Side-chain swaps in a nanobody modelled against a bacterial helix-turn-helix protein

The nanobody covered a mostly helical surface, together with a short connecting loop, on a helix-turn-helix domain-containing protein from Gammaproteobacteria. The structures and effects described here are unverified predictions from a model, not measurements.

Target sequence, possibly one domain of the protein: IPADPLVGIHEHPAQPWSLESLAARAGMSRSAFARSFHDTVGCTPGQYLQDWRIALVQRGLRQGRPLKQLADEVGYAGEAALSRAFKAQVGHSPRMWRKSSL

Starting nanobody sequence: QVQLQESGGGLVQPGGSLRLSCAASGDVLDIYLVGWYRQSPGKQRELVATITSGGHTNHVYSVKGRFTISRENAKNAWYLQMNSLKPEDTGVYYCHAKTLDTEDSWGQGTQVTVSS

The predicted pose of the binder on its target:
């Protein structure tokens, strides 16, 4: 598994990572990186980034942190963008999910 | 810290089915990625399937269509449904969890043997 792209995603979730920028960080072509990442991690780099961002948001919501702040911290353009991505992935809006998780 | 315990392995004939379970305890809310790995005799541990906290799944080509990873959110448990088992599926199956603090946790493994 290429370690540098994972460290980048984990430490800088708000960065506008792309397949190209992650592959470059690994010193690999786009196709070789995508194949290696999938074979090692079990999902695409884009899916990994999205899952990482949403998991961080879920932890922040459990800590009582505001959605606007969380959106900025993980790289969504705003609350609306985060809410759409969150609902698509989790099945509930962040507000609904927070109430059911408390 | 996350602790994982696998169960459900055993001896089964070719074409048969097994369902592996992985129960998590400890800091379970910090788990963001769970995977099943297997280690066949004489080989290195290899990925079988993963599931994210968001429910997105991936399966390696050799098991696609035969194995299904899933999660039961209320029980902090993950499963690997294994159908149409083949002798080459024989090995020790390990549950793996990665946390938001980037820590890895592994279970002790459960033996799956596919033999007539």
């Amino acid at each position: 598994i290429p370690a540098d792209p994972l460290v980048g995603i984990h430490e800088h979730p708000a960065q506008p990572w792309s397949l190209e920028s992650l592959a470059a960080r690994a010193g690999m072509s786009r196709s070789a990186f995508a194949r290696s990442f999938h074979d090692t991690v079990g999902c695409t780099p884009g899916q990994y980034l999205q899952d990482w961002r949403i998991a961080l948001v879920q932890r922040g919501l459990r800590q009582g942190r505001p959605l606007k702040q969380l959106a900025d911290e993980v790289g969504y353009a705003g609350e609306a963008a985060l809410s759409r991505a969150f609902k698509a992935q989790v099945g509930h809006s962040p507000r609904m999910w927070r109430k059911s998780s408390l | 810290q996350v602790q994982l315990q696998e169960s459900g392995g055993g001896l089964v004939q070719p074409g048969g089915s097994l369902r592996l379970s992985c129960a998590a305890s400890g800091d379970v809310l910090d788990i963001y990625l769970v995977g099943w790995y297997r280690q066949s005799p004489g080989k290195q541990r290899e990925l079988v399937a993963t599931i994210t906290s968001g429910g997105h799944t991936n399966h390696v080509y050799s098991v696609k269509g035969r194995f299904t990873i899933s999660r039961e959110n209320a029980k902090n448990a993950w499963y690997l449904q294994m159908n149409s088992l083949k002798p080459e599926d024989t090995g020790v199956y390990y549950c793996h969890a990665k946390t938001l603090d980037t820590e890895d946790s592994w279970g002790q493994g459960t033996q799956v043997t596919v033999s007539s």

Residues are numbered sequentially along each chain, without an antibody numbering scheme. Initially, the binder's CDR1 lay against target Y48, W52 and R62. CDR2 reached the target loop at G42 and C43, along with H38, Q47, D51 and Q89. CDR3 met target H10, W52, A55 and R59, with binder D101 forming a salt bridge to R59. Each mutant carried one swap in the binder and was compared with the baseline, the best design up to that point. Only swaps that improved on the baseline were kept.

Y32->H changed a CDR1 tyrosine that packed against target Y48 and W52 and hydrogen-bonded to Y48. The predicted effect on binding was about neutral. Histidine lost the hydrogen bond but kept both packing partners and added target D51, suggesting that a flat ring mattered more here than the hydroxyl.

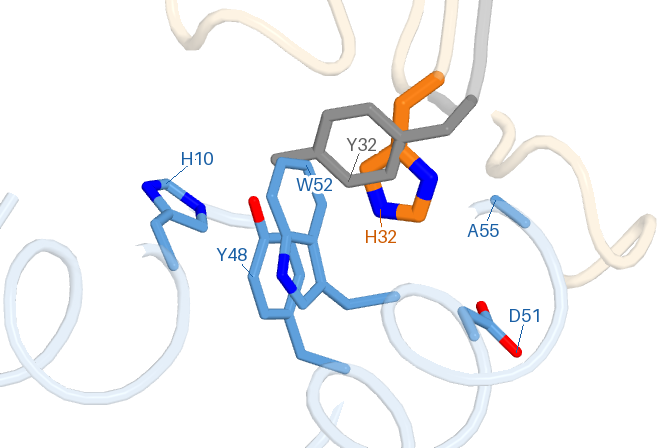
Y32->H beside target H10, Y48, D51, W52 and A55, with the old side chain gray, the new one orange and target residues blue. The close-ups each come from a single predicted structure, whose polar contacts are dashed; the description keeps to bonds found in a majority of the models.

D30->W replaced a CDR1 aspartate that only grazed target R59 and R62. Judged against the baseline, it conferred greatly diminished binding in the model. No reliable pose emerged. A bulky indole may have been hard to accommodate beside the two arginines, where a small acidic residue was a natural electrostatic match.

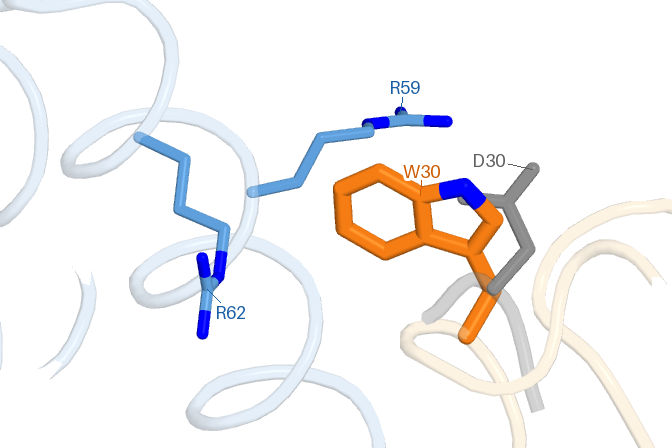
D30->W with target R59 and R62.

Y32->T put a short, branched side chain in place of the ring resting on target Y48 and W52. Binding would probably be compromised by this swap. The model could not place the mutant with confidence, and threonine presumably lacked the reach and flat face that tyrosine and histidine offered those aromatic residues.

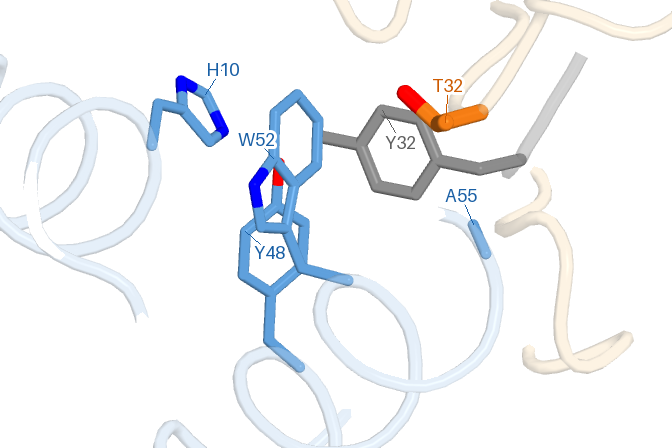
Y32->T with target H10, Y48, W52 and A55.

G54->R added a long, charged side chain at a CDR2 glycine that had scarcely met target Q89. Introduced into the binder, it gave a lower predicted affinity. The arginine hydrogen-bonded to target Q50 and packed against Q89, but binder T52 lost its hydrogen bond to target D51. The new contacts may have come at the cost of disturbing a loop that relied on glycine's flexibility.

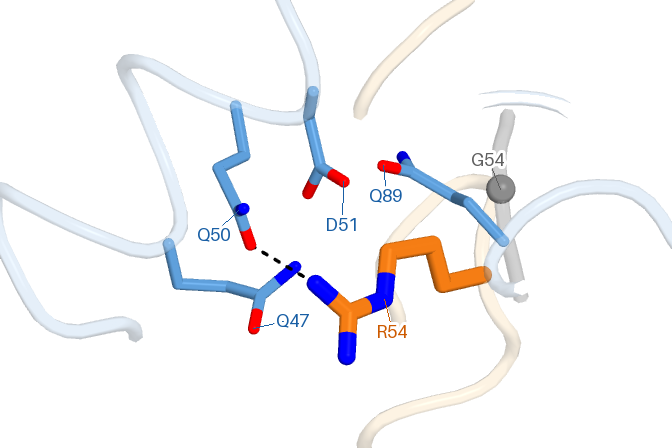
G54->R with target Q47, Q50, D51 and Q89.

T99->M altered a CDR3 threonine in marginal contact with target W52. The baseline was predicted to remain the better binder, and the mutant's placement was uncertain. So little contact did not explain the loss, though threonine may have helped shape the loop.

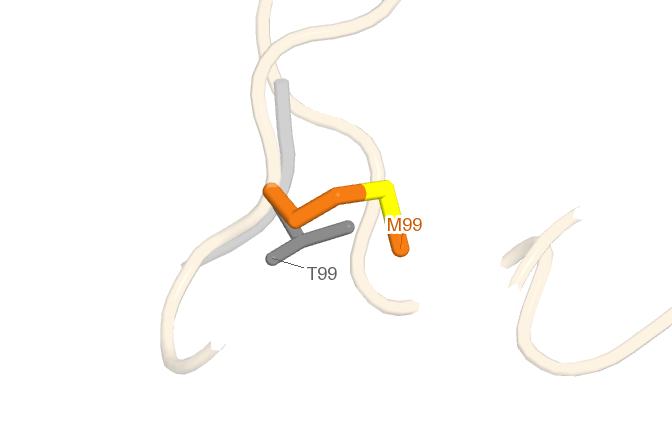
T99->M, with no target residue close enough to be drawn.

N58->R replaced a CDR2 asparagine that packed against target G42 and C43 and hydrogen-bonded to H38 and the G42 backbone. The swap weakened computed binding and left no dependable pose. Asparagine's compact amide can both donate and accept hydrogen bonds, and the much longer arginine probably could not reproduce that close fit to the target loop.

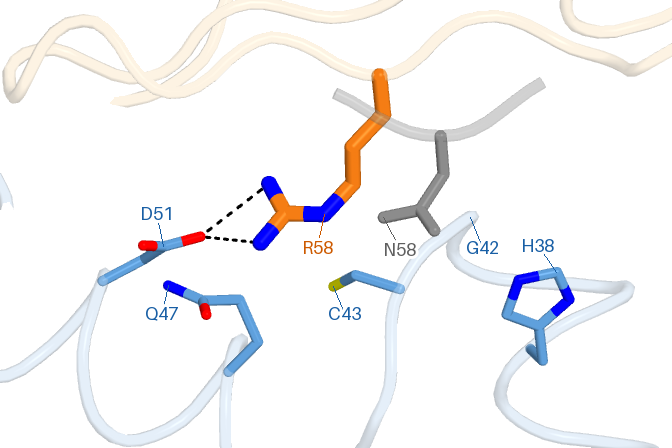
N58->R with target H38, G42, C43, Q47 and D51.

L100->Y exchanged a CDR3 leucine lying against target W52, A55 and R59. The predicted effect was strongly unfavorable for binding. With no well-defined complex to inspect, the likeliest reading was that a long, rigid ring did not match the shape of the surface leucine had covered.

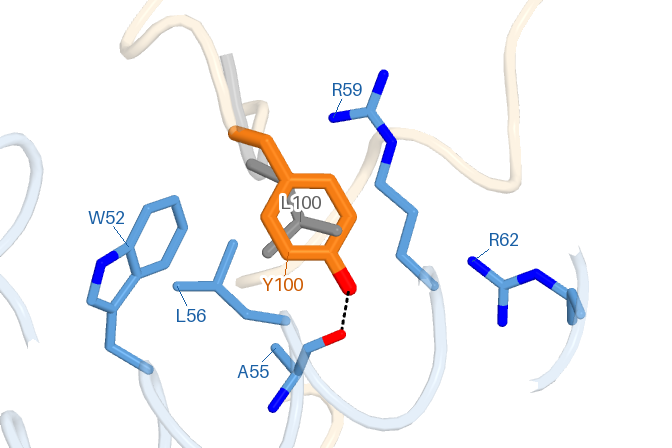
L100->Y with target W52, A55, L56, R59 and R62.

L100->I substituted an isomer for the same leucine on target W52, A55 and R59. Relative to the baseline, it conferred diminished binding in the model, again without a trustworthy pose. Size and hydrophobicity were essentially unchanged, so the position of the branch, nearer the backbone in isoleucine, probably mattered.

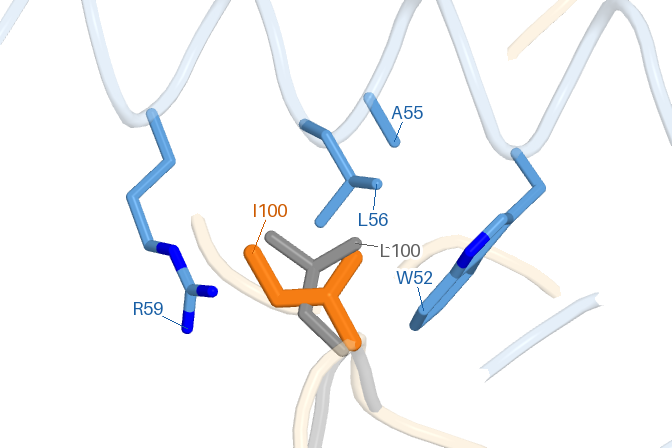
L100->I with target W52, A55, L56 and R59.

T52->Q lengthened a CDR2 residue that both touched and hydrogen-bonded to target D51. With this swap, binding would probably be improved, and the mutant became the baseline. Glutamine gave up D51 and packed against target Y48. Elsewhere, binder D30 gained a salt bridge to target R59, and binder N58 a hydrogen bond to the backbone of target T40. The benefit may therefore have come from small adjustments across the interface as well as from glutamine's longer reach.

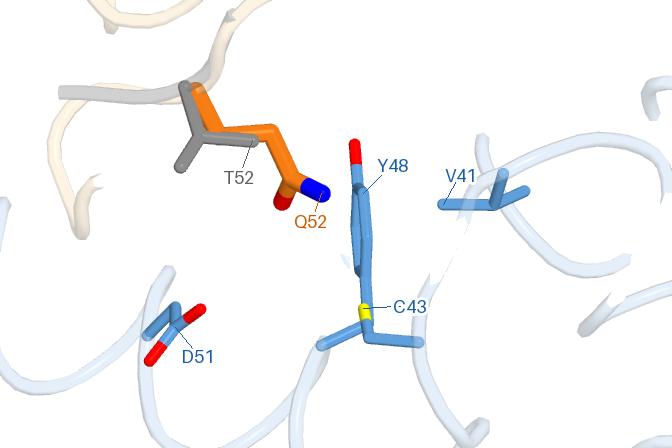
T52->Q with target V41, C43, Y48 and D51, the old binder superimposed on the new pose.

D30->Y removed the CDR1 aspartate now paired with target R59. The predicted affinity was severely compromised, and the docking was unresolved. Losing the salt bridge may have contributed, but tryptophan had been costly before that bridge formed. A poor fit for large aromatic residues beside the arginines would account for both results.

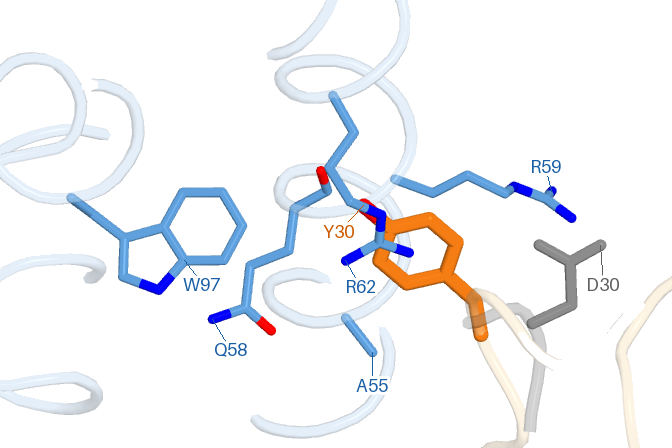
D30->Y with target A55, Q58, R59, R62 and W97, the mutant superimposed on the earlier design's pose.

Y32->N replaced the CDR1 ring, which in this baseline packed against target Y48, W52 and A55 without its earlier hydrogen bond. The baseline was predicted to be by far the better binder. The mutant had no convincing pose, and asparagine, like threonine, was probably too small and polar to cover this largely nonpolar patch.

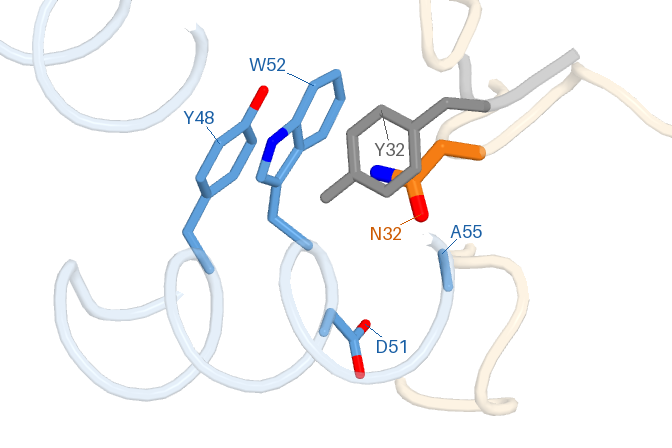
Y32->N with target Y48, D51, W52 and A55.

Y32->R placed a long, positive side chain at the same position against target Y48, W52 and A55. It greatly weakened modelled binding, and no reliable arrangement was found. Arginine can stack on aromatic rings and might have paired with nearby target D51, but its flexibility and the cost of burying its charge apparently made it a poor substitute for a ring.

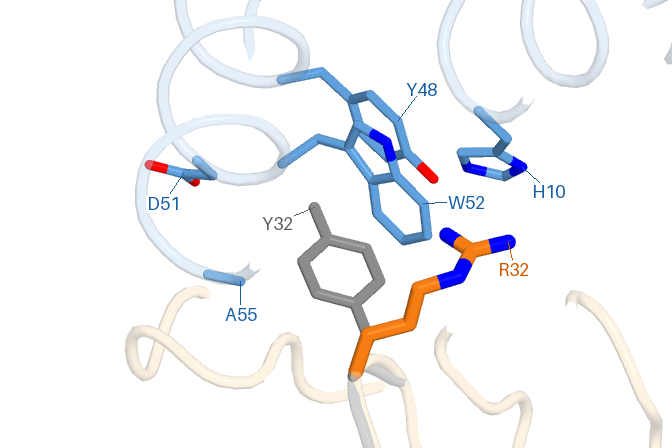
Y32->R with target H10, Y48, D51, W52 and A55, the mutant superimposed on the earlier design's pose.

T50->I changed a CDR2 threonine that by now only brushed target V41. The computed effect was roughly neutral for binding, so the swap was not kept. The pose shifted, and isoleucine packed against target G42. Binder L33 gained contact with target Y48, binder Q52 moved from target Y48 to D51, and binder N58 regained its hydrogen bond to target H38. Binder D30 lost its salt bridge to target R59, and binder H56 left target C43. These gains and losses seemed to cancel.

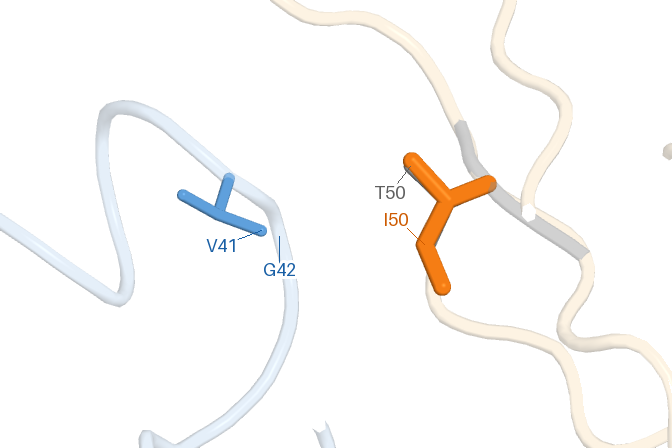
T50->I with target V41 and G42, the old binder superimposed on the new pose.

S53->Y enlarged a CDR2 serine in slight contact with target A55. Compared with the baseline, it conferred much poorer predicted binding. The complex could not be modelled with confidence, possibly because there was too little room for a ring between the loop and the target helix.

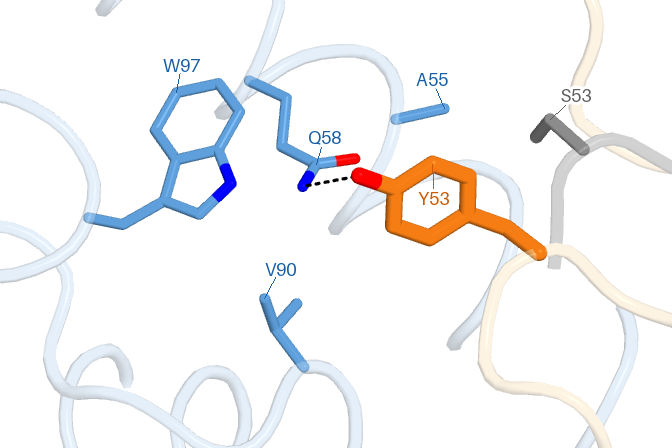
S53->Y with target A55, Q58, V90 and W97.

L100->M replaced the CDR3 leucine, whose partners now comprised target W52, A55, L56 and R59. Binding would probably be heavily compromised by this change, which yielded no credible pose. Flexible, unbranched methionine thus joined tyrosine and isoleucine in suggesting that the site favored leucine's particular shape, and that hydrophobicity alone was insufficient.

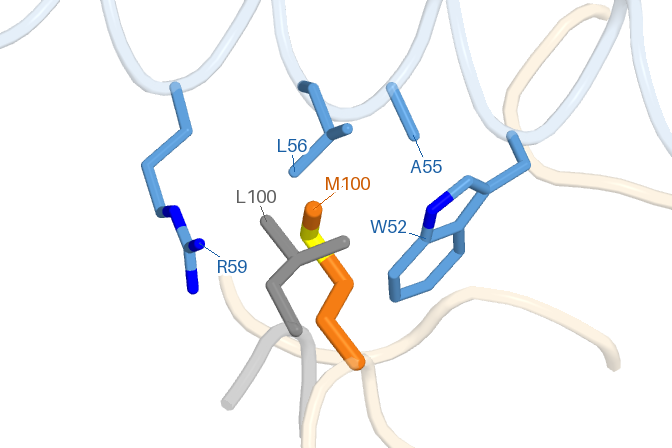
L100->M with target W52, A55, L56 and R59.

Y32->F removed only the hydroxyl from the CDR1 ring on target Y48, W52 and A55. It gave a greatly improved predicted affinity and was carried forward alongside T52->Q. Phenylalanine kept all three partners and added target D51 as the pose shifted. Binder Y37 hydrogen-bonded to the backbone of target T40, while binder T50 packed against target G42 and hydrogen-bonded to its backbone. The D30 salt bridge was lost, as were the contacts of binder Q52 with target Y48 and binder H56 with target C43. Shedding a hydroxyl that no longer bonded to the target probably let the ring settle more closely, consistent with a site that tolerated histidine but disfavored every non-aromatic residue tried.

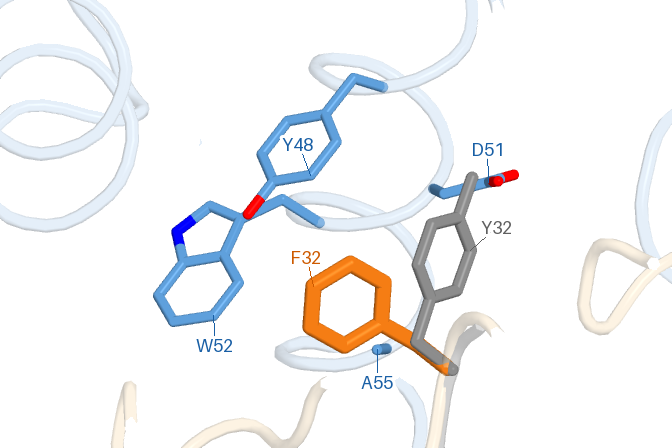
Y32->F with target Y48, D51, W52 and A55, the old binder superimposed on the new pose.

T102->S took a methyl group from a CDR3 threonine that leaned on target H10. The baseline was expected to outperform this mutant. Serine made only glancing contact with target H10 and W52, so the methyl had probably supplied useful packing.

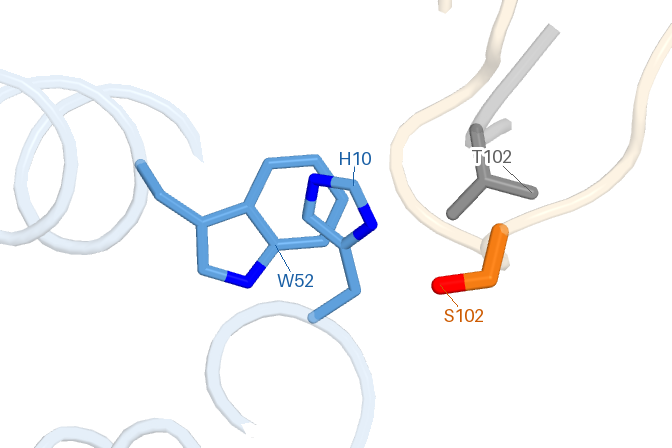
T102->S with target H10 and W52.

K98->L replaced a CDR3 lysine that lay against target Y48. The swap improved predicted binding and was kept. Leucine itself hardly touched target H10 and Y48, but binder Q52 returned to Y48, and binder S53 and the G54 backbone gained hydrogen bonds to target D51. The contacts that binder Y37 and T50 had made with target T40 and G42 were lost. The gain was probably indirect, with removal of a long, charged side chain allowing CDR2 to seat differently.

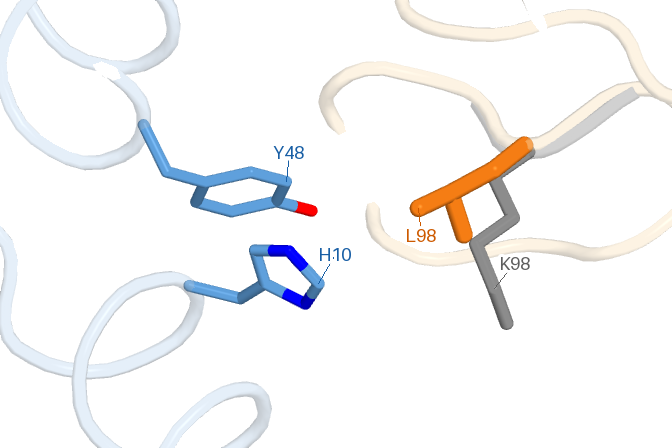
K98->L with target H10 and Y48, the old binder superimposed on the new pose.

The best design overall combined T52->Q, Y32->F and K98->L. It was predicted to bind far better than the starting nanobody, with a confidently modelled interface that again included the D30 salt bridge.

Final nanobody sequence: QVQLQESGGGLVQPGGSLRLSCAASGDVLDIFLVGWYRQSPGKQRELVATIQSGGHTNHVYSVKGRFTISRENAKNAWYLQMNSLKPEDTGVYYCHALTLDTEDSWGQGTQVTVSS

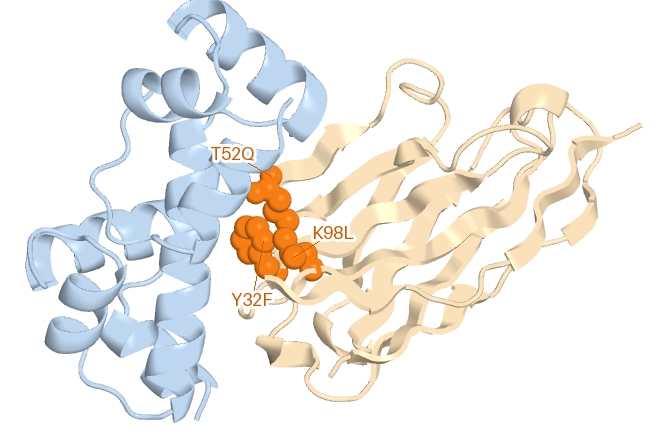
The whole final complex, with the target pale blue, the binder pale orange and side chains that differ from the start as orange spheres.

Taken together, the predictions favored well-fitted nonpolar side chains on the patch around target W52. Binder position 32 called for an aromatic ring, preferably phenylalanine, against target Y48, D51, W52 and A55. Position 100 called for leucine against target W52, A55, L56 and R59, with the methyl-bearing binder T102 nearby on target H10 and W52. Leucine was preferred to lysine at binder position 98, despite making little direct contact.

Around that core, the model favored compact polar partners. Binder D30 and D101 paired with target R59, while binder L29 held target R62 through packing and a backbone hydrogen bond. In CDR2, Q52 rested on target Y48, the small S53 and G54 hydrogen-bonded to target D51, and H56 and N58 covered the target stretch from T40 to C43. The predictions argued against large aromatics at binder positions 30 and 53, arginine at 54 or 58, methionine at 99, serine at 102, non-aromatic residues at 32, and even conservative replacements for L100.